The target is a DUF503 domain-containing protein from Bacillota.

Target sequence: MIVGTAKIYLYANWVHSLKEKRMVIKSIIGKAKHRFNISIAEIENQDYHQSIVIGIACVSNSTRMANTVIQNVIEFIEENTEAVVEKVETEIL

Starting nanobody, numbered sequentially rather than by an antibody scheme: EVQLVESGGGLVQAGGSLRLSCAASGSISGLLSMGWYRQAPGKQRVVVASISNSGSTRYSNSVKGRFTISRDNAKNTVYLQMNSLKPEDTAVYYCWLLLTNSPKYWGQGTQVTVSS

Co-folded model of the target and the binder:
């Protein structure tokens, strides 16, 4: 069993409250869940307004396919939010 | 390590055009996206445009329809064609490069000045 994972670090410079942050996160997660069969959630920096850390995971029988799904999800997120992706960490388990 | 070198900035009259280039050198593995920020005096950096590894492009609303981002994968070079320039486009333009498992890289910046 292969598990593809990624941590996606985003910066939303216009966000000044946790309420605004939750709206940005809900939009990202909702769009990604609609398009891809993945697990996705905010995983770090819950108390910071402008710093967003989203984790994703997918199950596969191939490292190549896991990496492909991860890259497609990252690209989709970049295309579908005004928040800026600052860093991406990936790992295959 | 990756180094980014921007070029193509300068002084241009309103309504004019410039083409920015950003050449990436070094070991490039795990490319996710490349793009451009700009920073006007006394302001925060803002996104201008980006292009993903697959070629999908994204633009800020202020430049949509006037600017075009493109990439030459063989040369690891990203371009920003800037048409119909306005004085509010005056800024230092920084290119950036996002790889997996690395901090984002970005260059020293190139000045673009649009006179009225």
């Amino acid at each position: 069993m292969i598990v593809g994972t990624a941590k996606i670090y985003l910066y939303a410079n216009w966000v000044h409250s946790l309420k605004e942050k939750r709206m940005v996160i809900k939009s990202i997660i909702g769009k990604a869940k609609h398009r891809f069969n993945i697990s996705i959630a905010e995983i770090e920096n819950q108390d910071y307004h402008q710093s967003i850390v989203i984790g994703i995971a997918c199950v596969s029988n191939s490292t190549r396919m896991a990496n492909t799904v991860i890259q497609n999800v990252i690209e989709f997120i970049e295309e579908n939010t005004e928040a800026v992706v600052e860093k991406v960490e990936t790992e295959i388990l | 390590e990756v180094q980014l070198v921007e070029s193509g900035g300068g002084l241009v009259q309103a309504g004019g055009s410039l083409r920015l280039s950003c050449a990436a050198s070094g070991s490039i593995s795990g490319l996710l996206s490349m793009g451009w920020y700009r920073q006007a005096p006394g302001k925060q950096r803002v996104v201008v445009a980006s292009i993903s590894n697959s070629g999908s492009t994204r633009y800020s609303n202020s430049v949509k329809g006037r600017f075009t981002i493109s990439r030459d994968n063989a040369k690891n070079t990203v371009y920003l064609q800037m048409n119909s320039l306005k004085p509010e486009d005056t800024a230092v333009y920084y290119c950036w490069l996002l790889l997996t498992n690395s901090p984002k890289y970005w260059g020293q910046g190139t000045q673009v000045t649009v006179s009225s």

Every structure and binding outcome here comes from computation, and none has been measured.

## Design 1: L98F

Compared with the starting nanobody, L98F produces much looser predicted binding. Leu98 in CDR3 rests against Val85 on a target strand, and with phenylalanine the binder has no reliable placement. The rigid ring may not fit where leucine does.

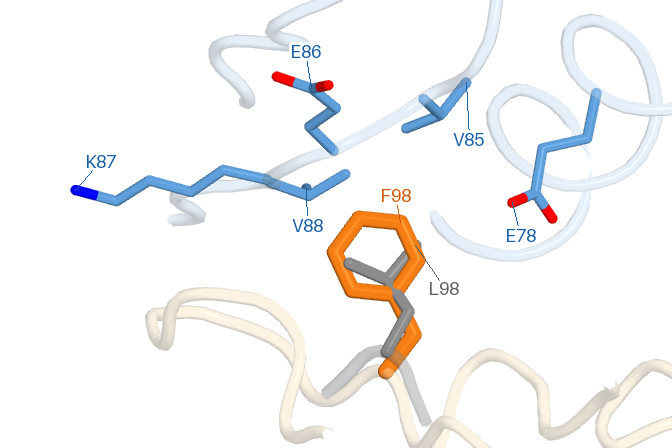
L98F near target Val85, Glu86 and Lys87, with the old side chain gray, the new one orange and target residues blue. These views use one predicted model apiece and draw its polar contacts as dashes; a bond that most other predictions lack is treated as absent in the text.

## Design 2: L32T

Here L32T lowers predicted binding. Leu32 in CDR1 lies against target Gln71, Ile74 and Val88, bridging helix and strand. The threonine version cannot be positioned with confidence, perhaps because a small polar side chain covers this largely greasy patch poorly.

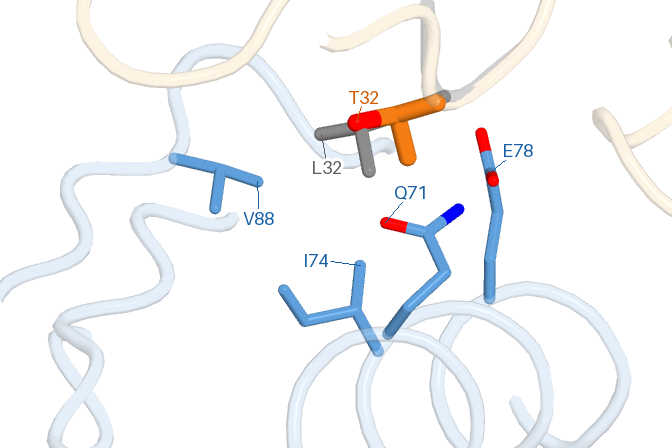
L32T with target Gln71, Ile74 and Val88.

## Design 3: S52N+S54R+N101T

With S52N+S54R+N101T, the binder is predicted to hold the target less tightly. Originally, Ser52 and Ser54 in CDR2 hydrogen-bond to target Glu75, while Asn101 in CDR3 bonds to target Val88 and Thr90. The new complex is too uncertain to read, and no single swap can be blamed. The starting nanobody remains the current lead.

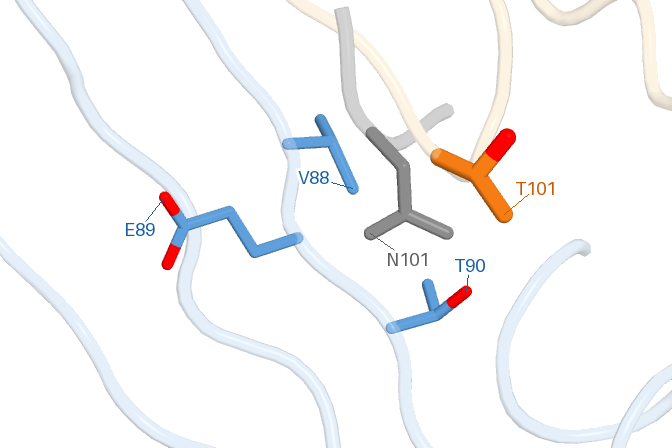
N101T with target Val88, Glu89 and Thr90.

## Design 4: L32I

Next is L32I, which helps predicted binding. Ile32 keeps leucine's contact with target Ile74 and Val88 but gives up Gln71. Isoleucine and threonine both branch near the backbone, so their opposite results suggest that this patch needs hydrophobic bulk. This design becomes the current lead.

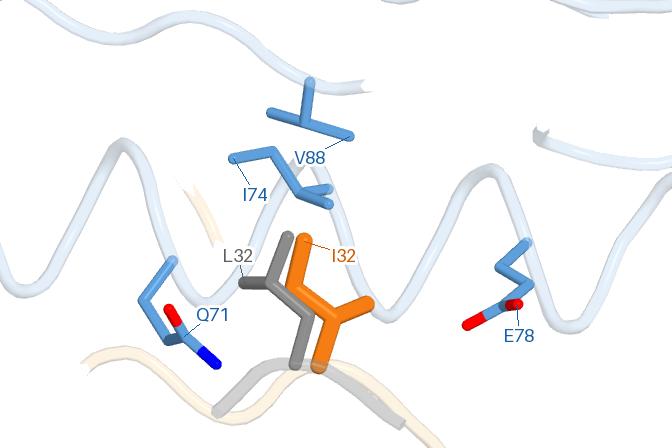
L32I with target Gln71, Ile74 and Val88.

## Design 5: S50L

Against the current lead, S50L produces tighter modelled binding. Ser50 in CDR2 has no lasting contact, whereas leucine reaches Glu78 on the target helix. Glutamate has nonpolar carbons below its charged tip, and covering them plausibly explains the gain. The swap is kept.

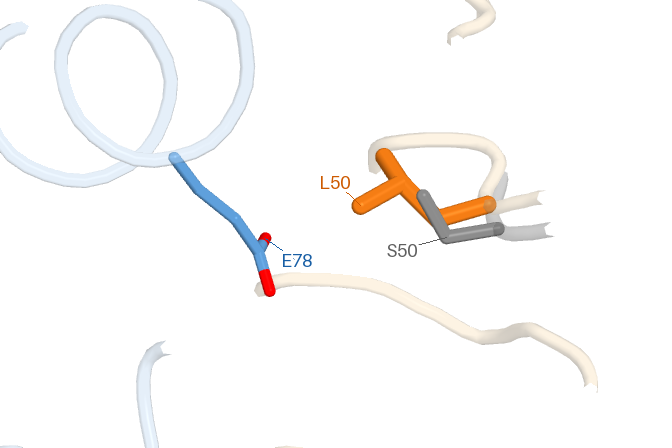
S50L beside target Glu78.

## Design 6: L98P

Here L98P sharply lowers predicted binding and is dropped. Leu98 lies against target Val85, but the proline version yields no trustworthy complex. Proline is shorter and constrains the backbone, which may distort CDR3. Together with L98F, this suggests a need for leucine's particular shape.

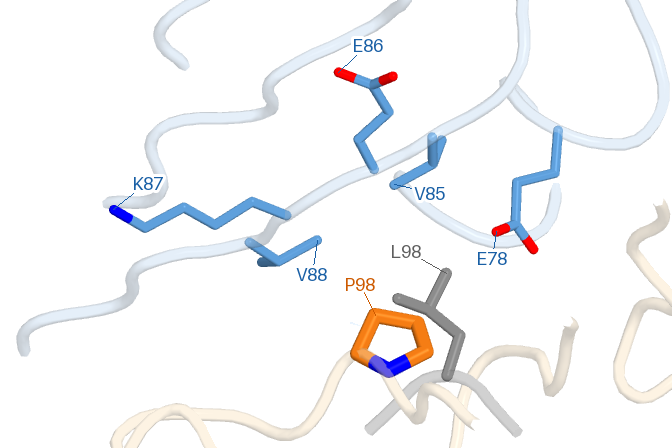
L98P near target Val85, Glu86 and Lys87.

## Design 7: S56R+L99Y+N101E

With S56R+L99Y+N101E, the binder is expected to bind far less tightly. Arg56 in CDR2 touches target Glu79 as serine does. In CDR3, Leu99 grazes target Val88, while Tyr99 finds no stable partner. Glu101 keeps a hydrogen bond to target Thr90 but loses asparagine's backbone pairing with Val88, its bond to the Thr90 backbone and its contact with Glu89.

Elsewhere, binder Lys104 gains target Glu86, while binder Tyr37 and Leu50 lose target Val84 and Glu78, respectively. A new negative charge near target Glu89 could unsettle the strand pairing, though the swaps are not tested separately. None is kept.

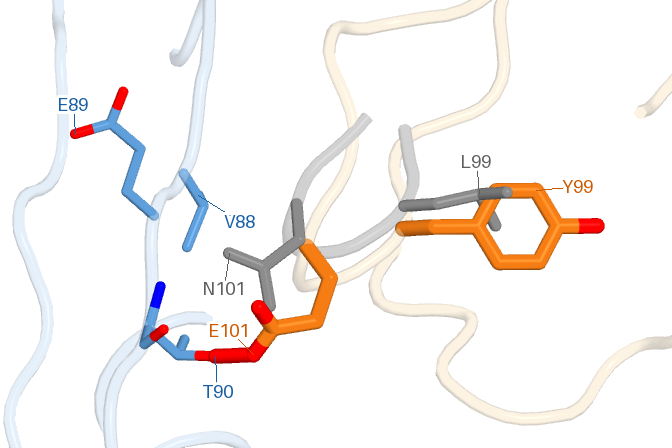
N101E and L99Y with target Val88, Glu89 and Thr90.

## Design 8: L31F

Consider L31F, which leaves predicted binding about the same. Either residue at this CDR1 position hydrogen-bonds to target Gln71 through its backbone, so the side chain probably matters little. Binder Val47 loses contact with target Val84 at no evident cost. The current lead stands.

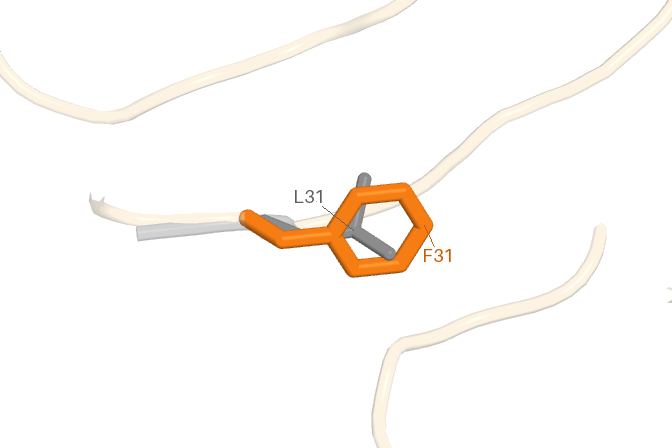
Close-up of L31F in the binder.

## Design 9: R58K

Relative to the current lead, R58K produces tighter computed binding and is carried forward. Lys58 in CDR2 retains arginine's contact with target Glu79 and its hydrogen bond to the Thr81 backbone, but no longer meets Glu82. The slimmer cation may sit more easily at this acidic helix end, although the contacts alone do not explain the gain.

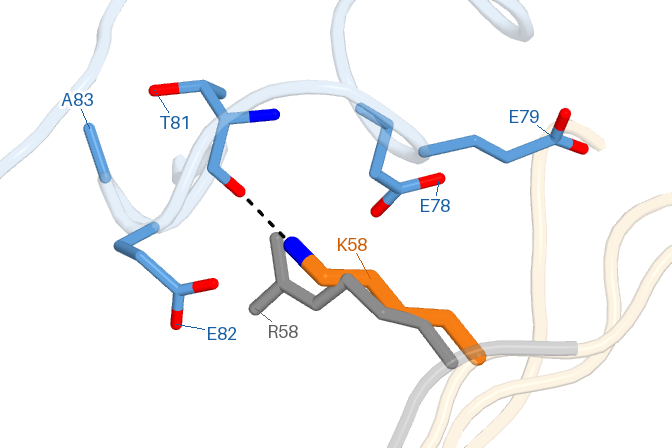
R58K with target Glu79, Thr81 and Glu82.

## Design 10: K104A

Here K104A lowers modelled binding. Lys104 in CDR3 hydrogen-bonds to the backbone of target Val85, whereas Ala104 pairs backbone to backbone with target Glu86. Binder Gln44 gains target Asn13, and binder Leu98 gains target Lys87.

However, binder Leu31 and Ser52 lose their respective hydrogen bonds to target Gln71 and Glu79, and binder Asn101 parts from target Glu89. These losses may outweigh the gains. The current lead keeps lysine.

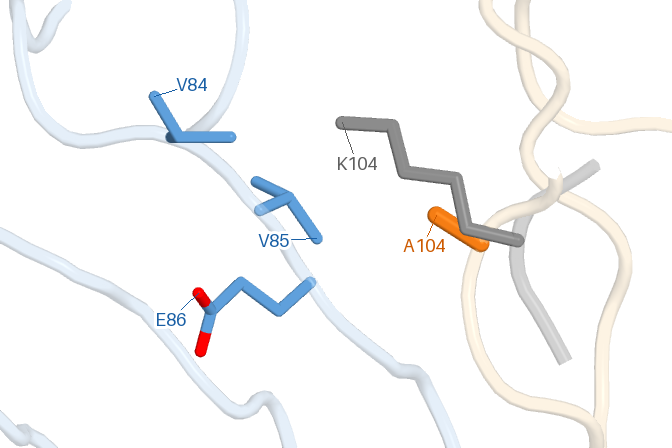
K104A with target Val84, Val85 and Glu86.

## Design 11: S102V

With S102V, the binder is predicted to bind about as tightly. Ser102 in CDR3 only brushes target Lys87, and valine adds a similarly faint touch on Val88. It probably buries too little surface to matter, and the current lead is unchanged.

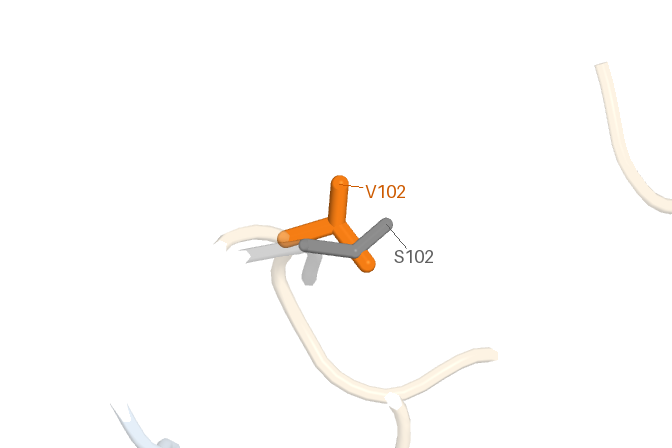
Close-up of S102V in the binder.

## Design 12: L31F

Now L31F returns in a binder carrying Lys58, and it makes no real difference to predicted binding. The backbone hydrogen bond to target Gln71 persists, again suggesting that the side chain contributes little. Leu31 stays.

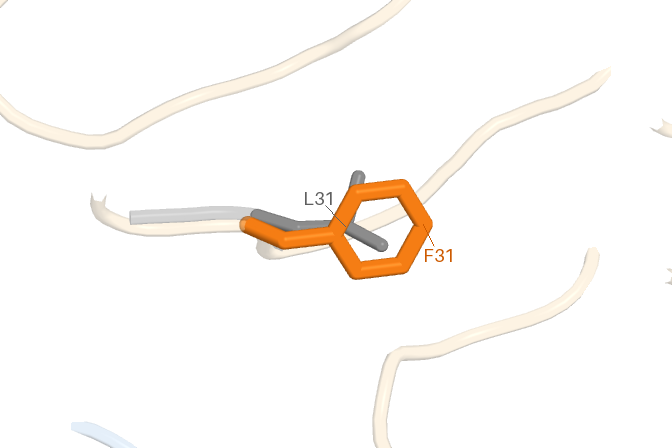
Close-up of the binder's L31F swap.

## Design 13: W96F+S102V+K104A

Compared with the current lead, W96F+S102V+K104A in CDR3 produces tighter predicted binding. Trp96 hardly reaches target Glu78, whereas Phe96 settles against the hydrophobic Val84. Val102 only skims the target strand. Ala104 trades lysine's bond to target Val85 for backbone pairing and close contact with Glu86.

Binder Gln44 gains target Asn13, and binder Lys58 bonds to the backbone of target Glu78. Binder Ser52 moves its hydrogen bond from target Glu79 to Glu75, while binder Leu31 loses its bond to target Gln71 and binder Thr100 eases away from target Thr90.

Alone, K104A hurts and S102V is neutral, so the benefit may come from W96F or from the swaps acting together. All three carry forward.

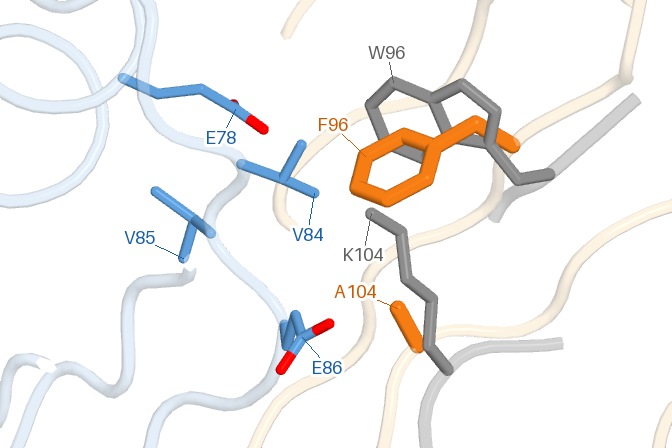
K104A and W96F with target Glu78, Val84, Val85 and Glu86.

## Design 14: S52T

Here S52T keeps computed binding steady. Threonine preserves serine's hydrogen bond and contact with target Glu75 and also touches Glu79. The extra methyl group apparently adds too little, and the swap is not kept.

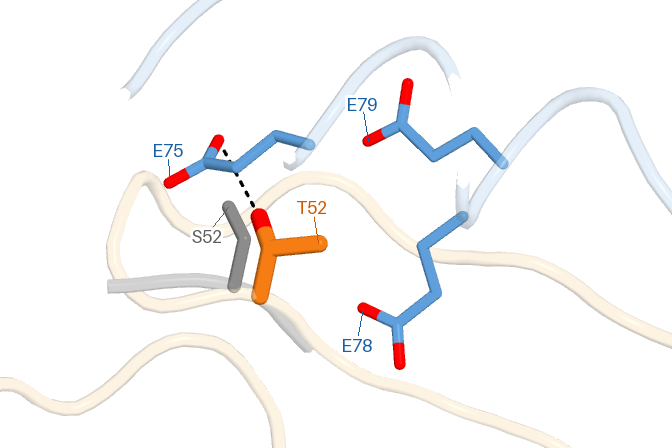
S52T with target Glu75, Glu78 and Glu79.

## Design 15: L50V

With L50V, the binder is predicted to grip the target much less tightly. Leu50 covers target Glu78, but Val50 meets Val84 as the binder shifts position. Binder Ser33 loses its hydrogen bond to target Glu78, and framework residues Tyr37 and Gln44 lose target Val84 and Asn13, respectively.

New contacts from binder Val47, Ser54 and Lys58 do not compensate. Valine is probably too short to support the earlier arrangement, and Leu50 stays.

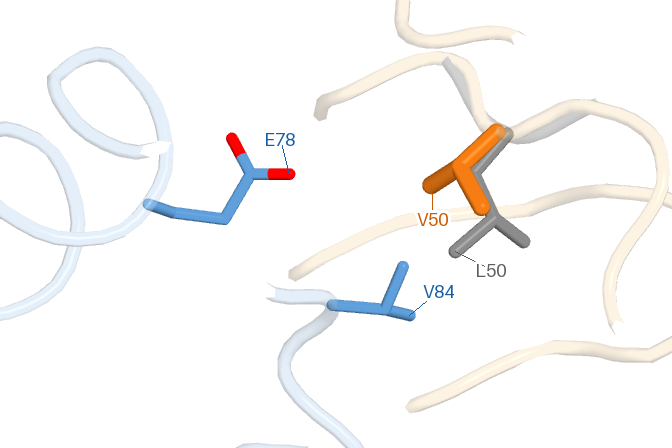
L50V with target Glu78 and Val84, the old binder overlaid on the new pose.

## Design 16: S52M

Take S52M, which helps predicted binding. Methionine gives up serine's hydrogen bond to target Glu75 but stretches across Glu75, Glu78 and Glu79, while binder Ser54 adds a backbone bond to Glu75. As with Leu50, a longer nonpolar side chain seems to suit the glutamates' carbon stems. This becomes the current lead.

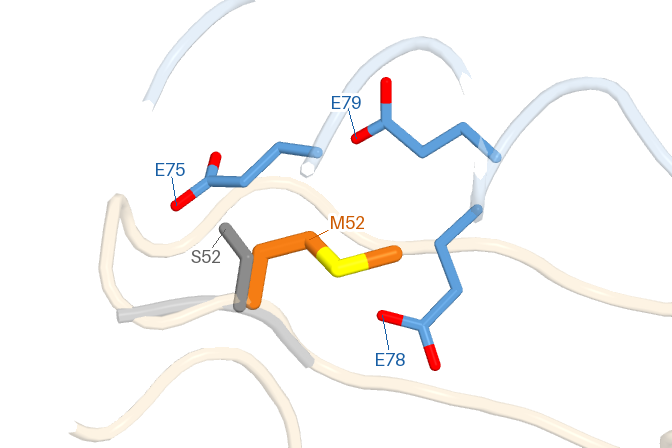
S52M with target Glu75, Glu78 and Glu79.

## Design 17: T100Y

Against the current lead, T100Y produces roughly equivalent modelled binding. Thr100 in CDR3 only grazes target Val88 and Thr90, whereas tyrosine lies against both and reaches Ile74. Binder Gln44 loses contact with target Trp14, which may offset the gain. The swap is not kept.

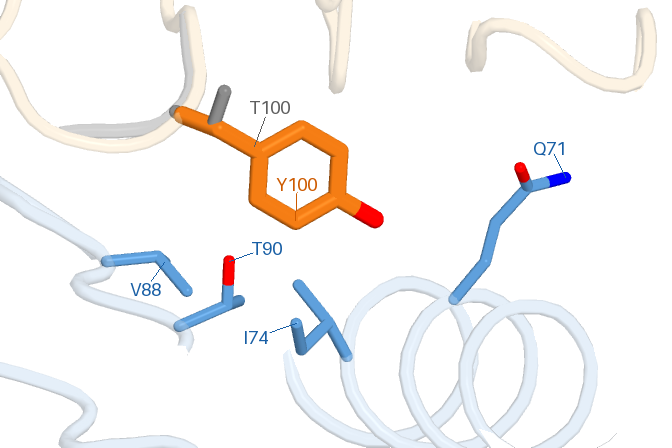
T100Y with target Ile74, Val88 and Thr90.

## What the predictions favor

Design 16 is best overall, carrying L32I+S50L+S52M+R58K+W96F+S102V+K104A. It is predicted to bind far better than the starting nanobody, and its interface is modelled with confidence.

Final sequence: EVQLVESGGGLVQAGGSLRLSCAASGSISGLISMGWYRQAPGKQRVVVALIMNSGSTKYSNSVKGRFTISRDNAKNTVYLQMNSLKPEDTAVYYCFLLLTNVPAYWGQGTQVTVSS

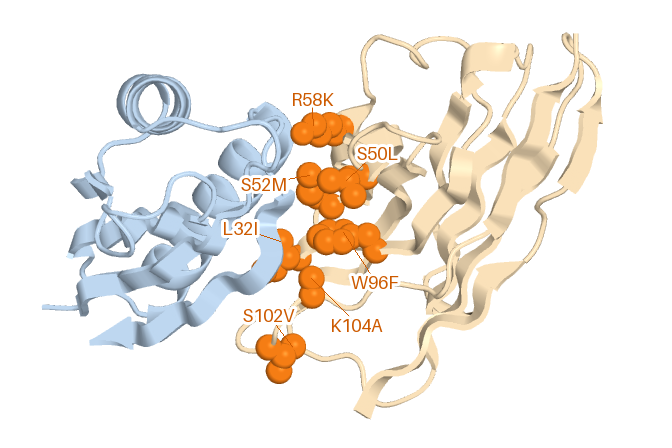
The final complex, with the target pale blue, the binder pale orange and side chains that differ from the start as orange spheres.

Along the target's acidic helix, the predictions favor nonpolar side chains with enough reach, Leu50 and Met52, surrounded by hydrogen-bond donors: the binder's Ser33, Ser54, Ser56 and Lys58. Between helix and strand, they favor hydrophobic Ile32 against target Ile74 and Val88.

Along the strand, they favor binder Leu98 on target Val85 and the binder's aromatic Tyr37, Phe96 and Trp106 around target Val84. Binder Asn101 and Ala104 pair with the backbones of target Val88 and Glu86, although alanine is favored only in the company of Phe96 and Val102. Framework residues Gln44 and Arg45 add hydrogen bonds to target Asn13.

The predictions disfavor phenylalanine or proline at binder position 98, threonine at 32 and valine at 50. Both combinations that replace Asn101 also fare worse, though neither isolates it. Extra bulk at 31, 100 or 102 alone brings no clear predicted benefit.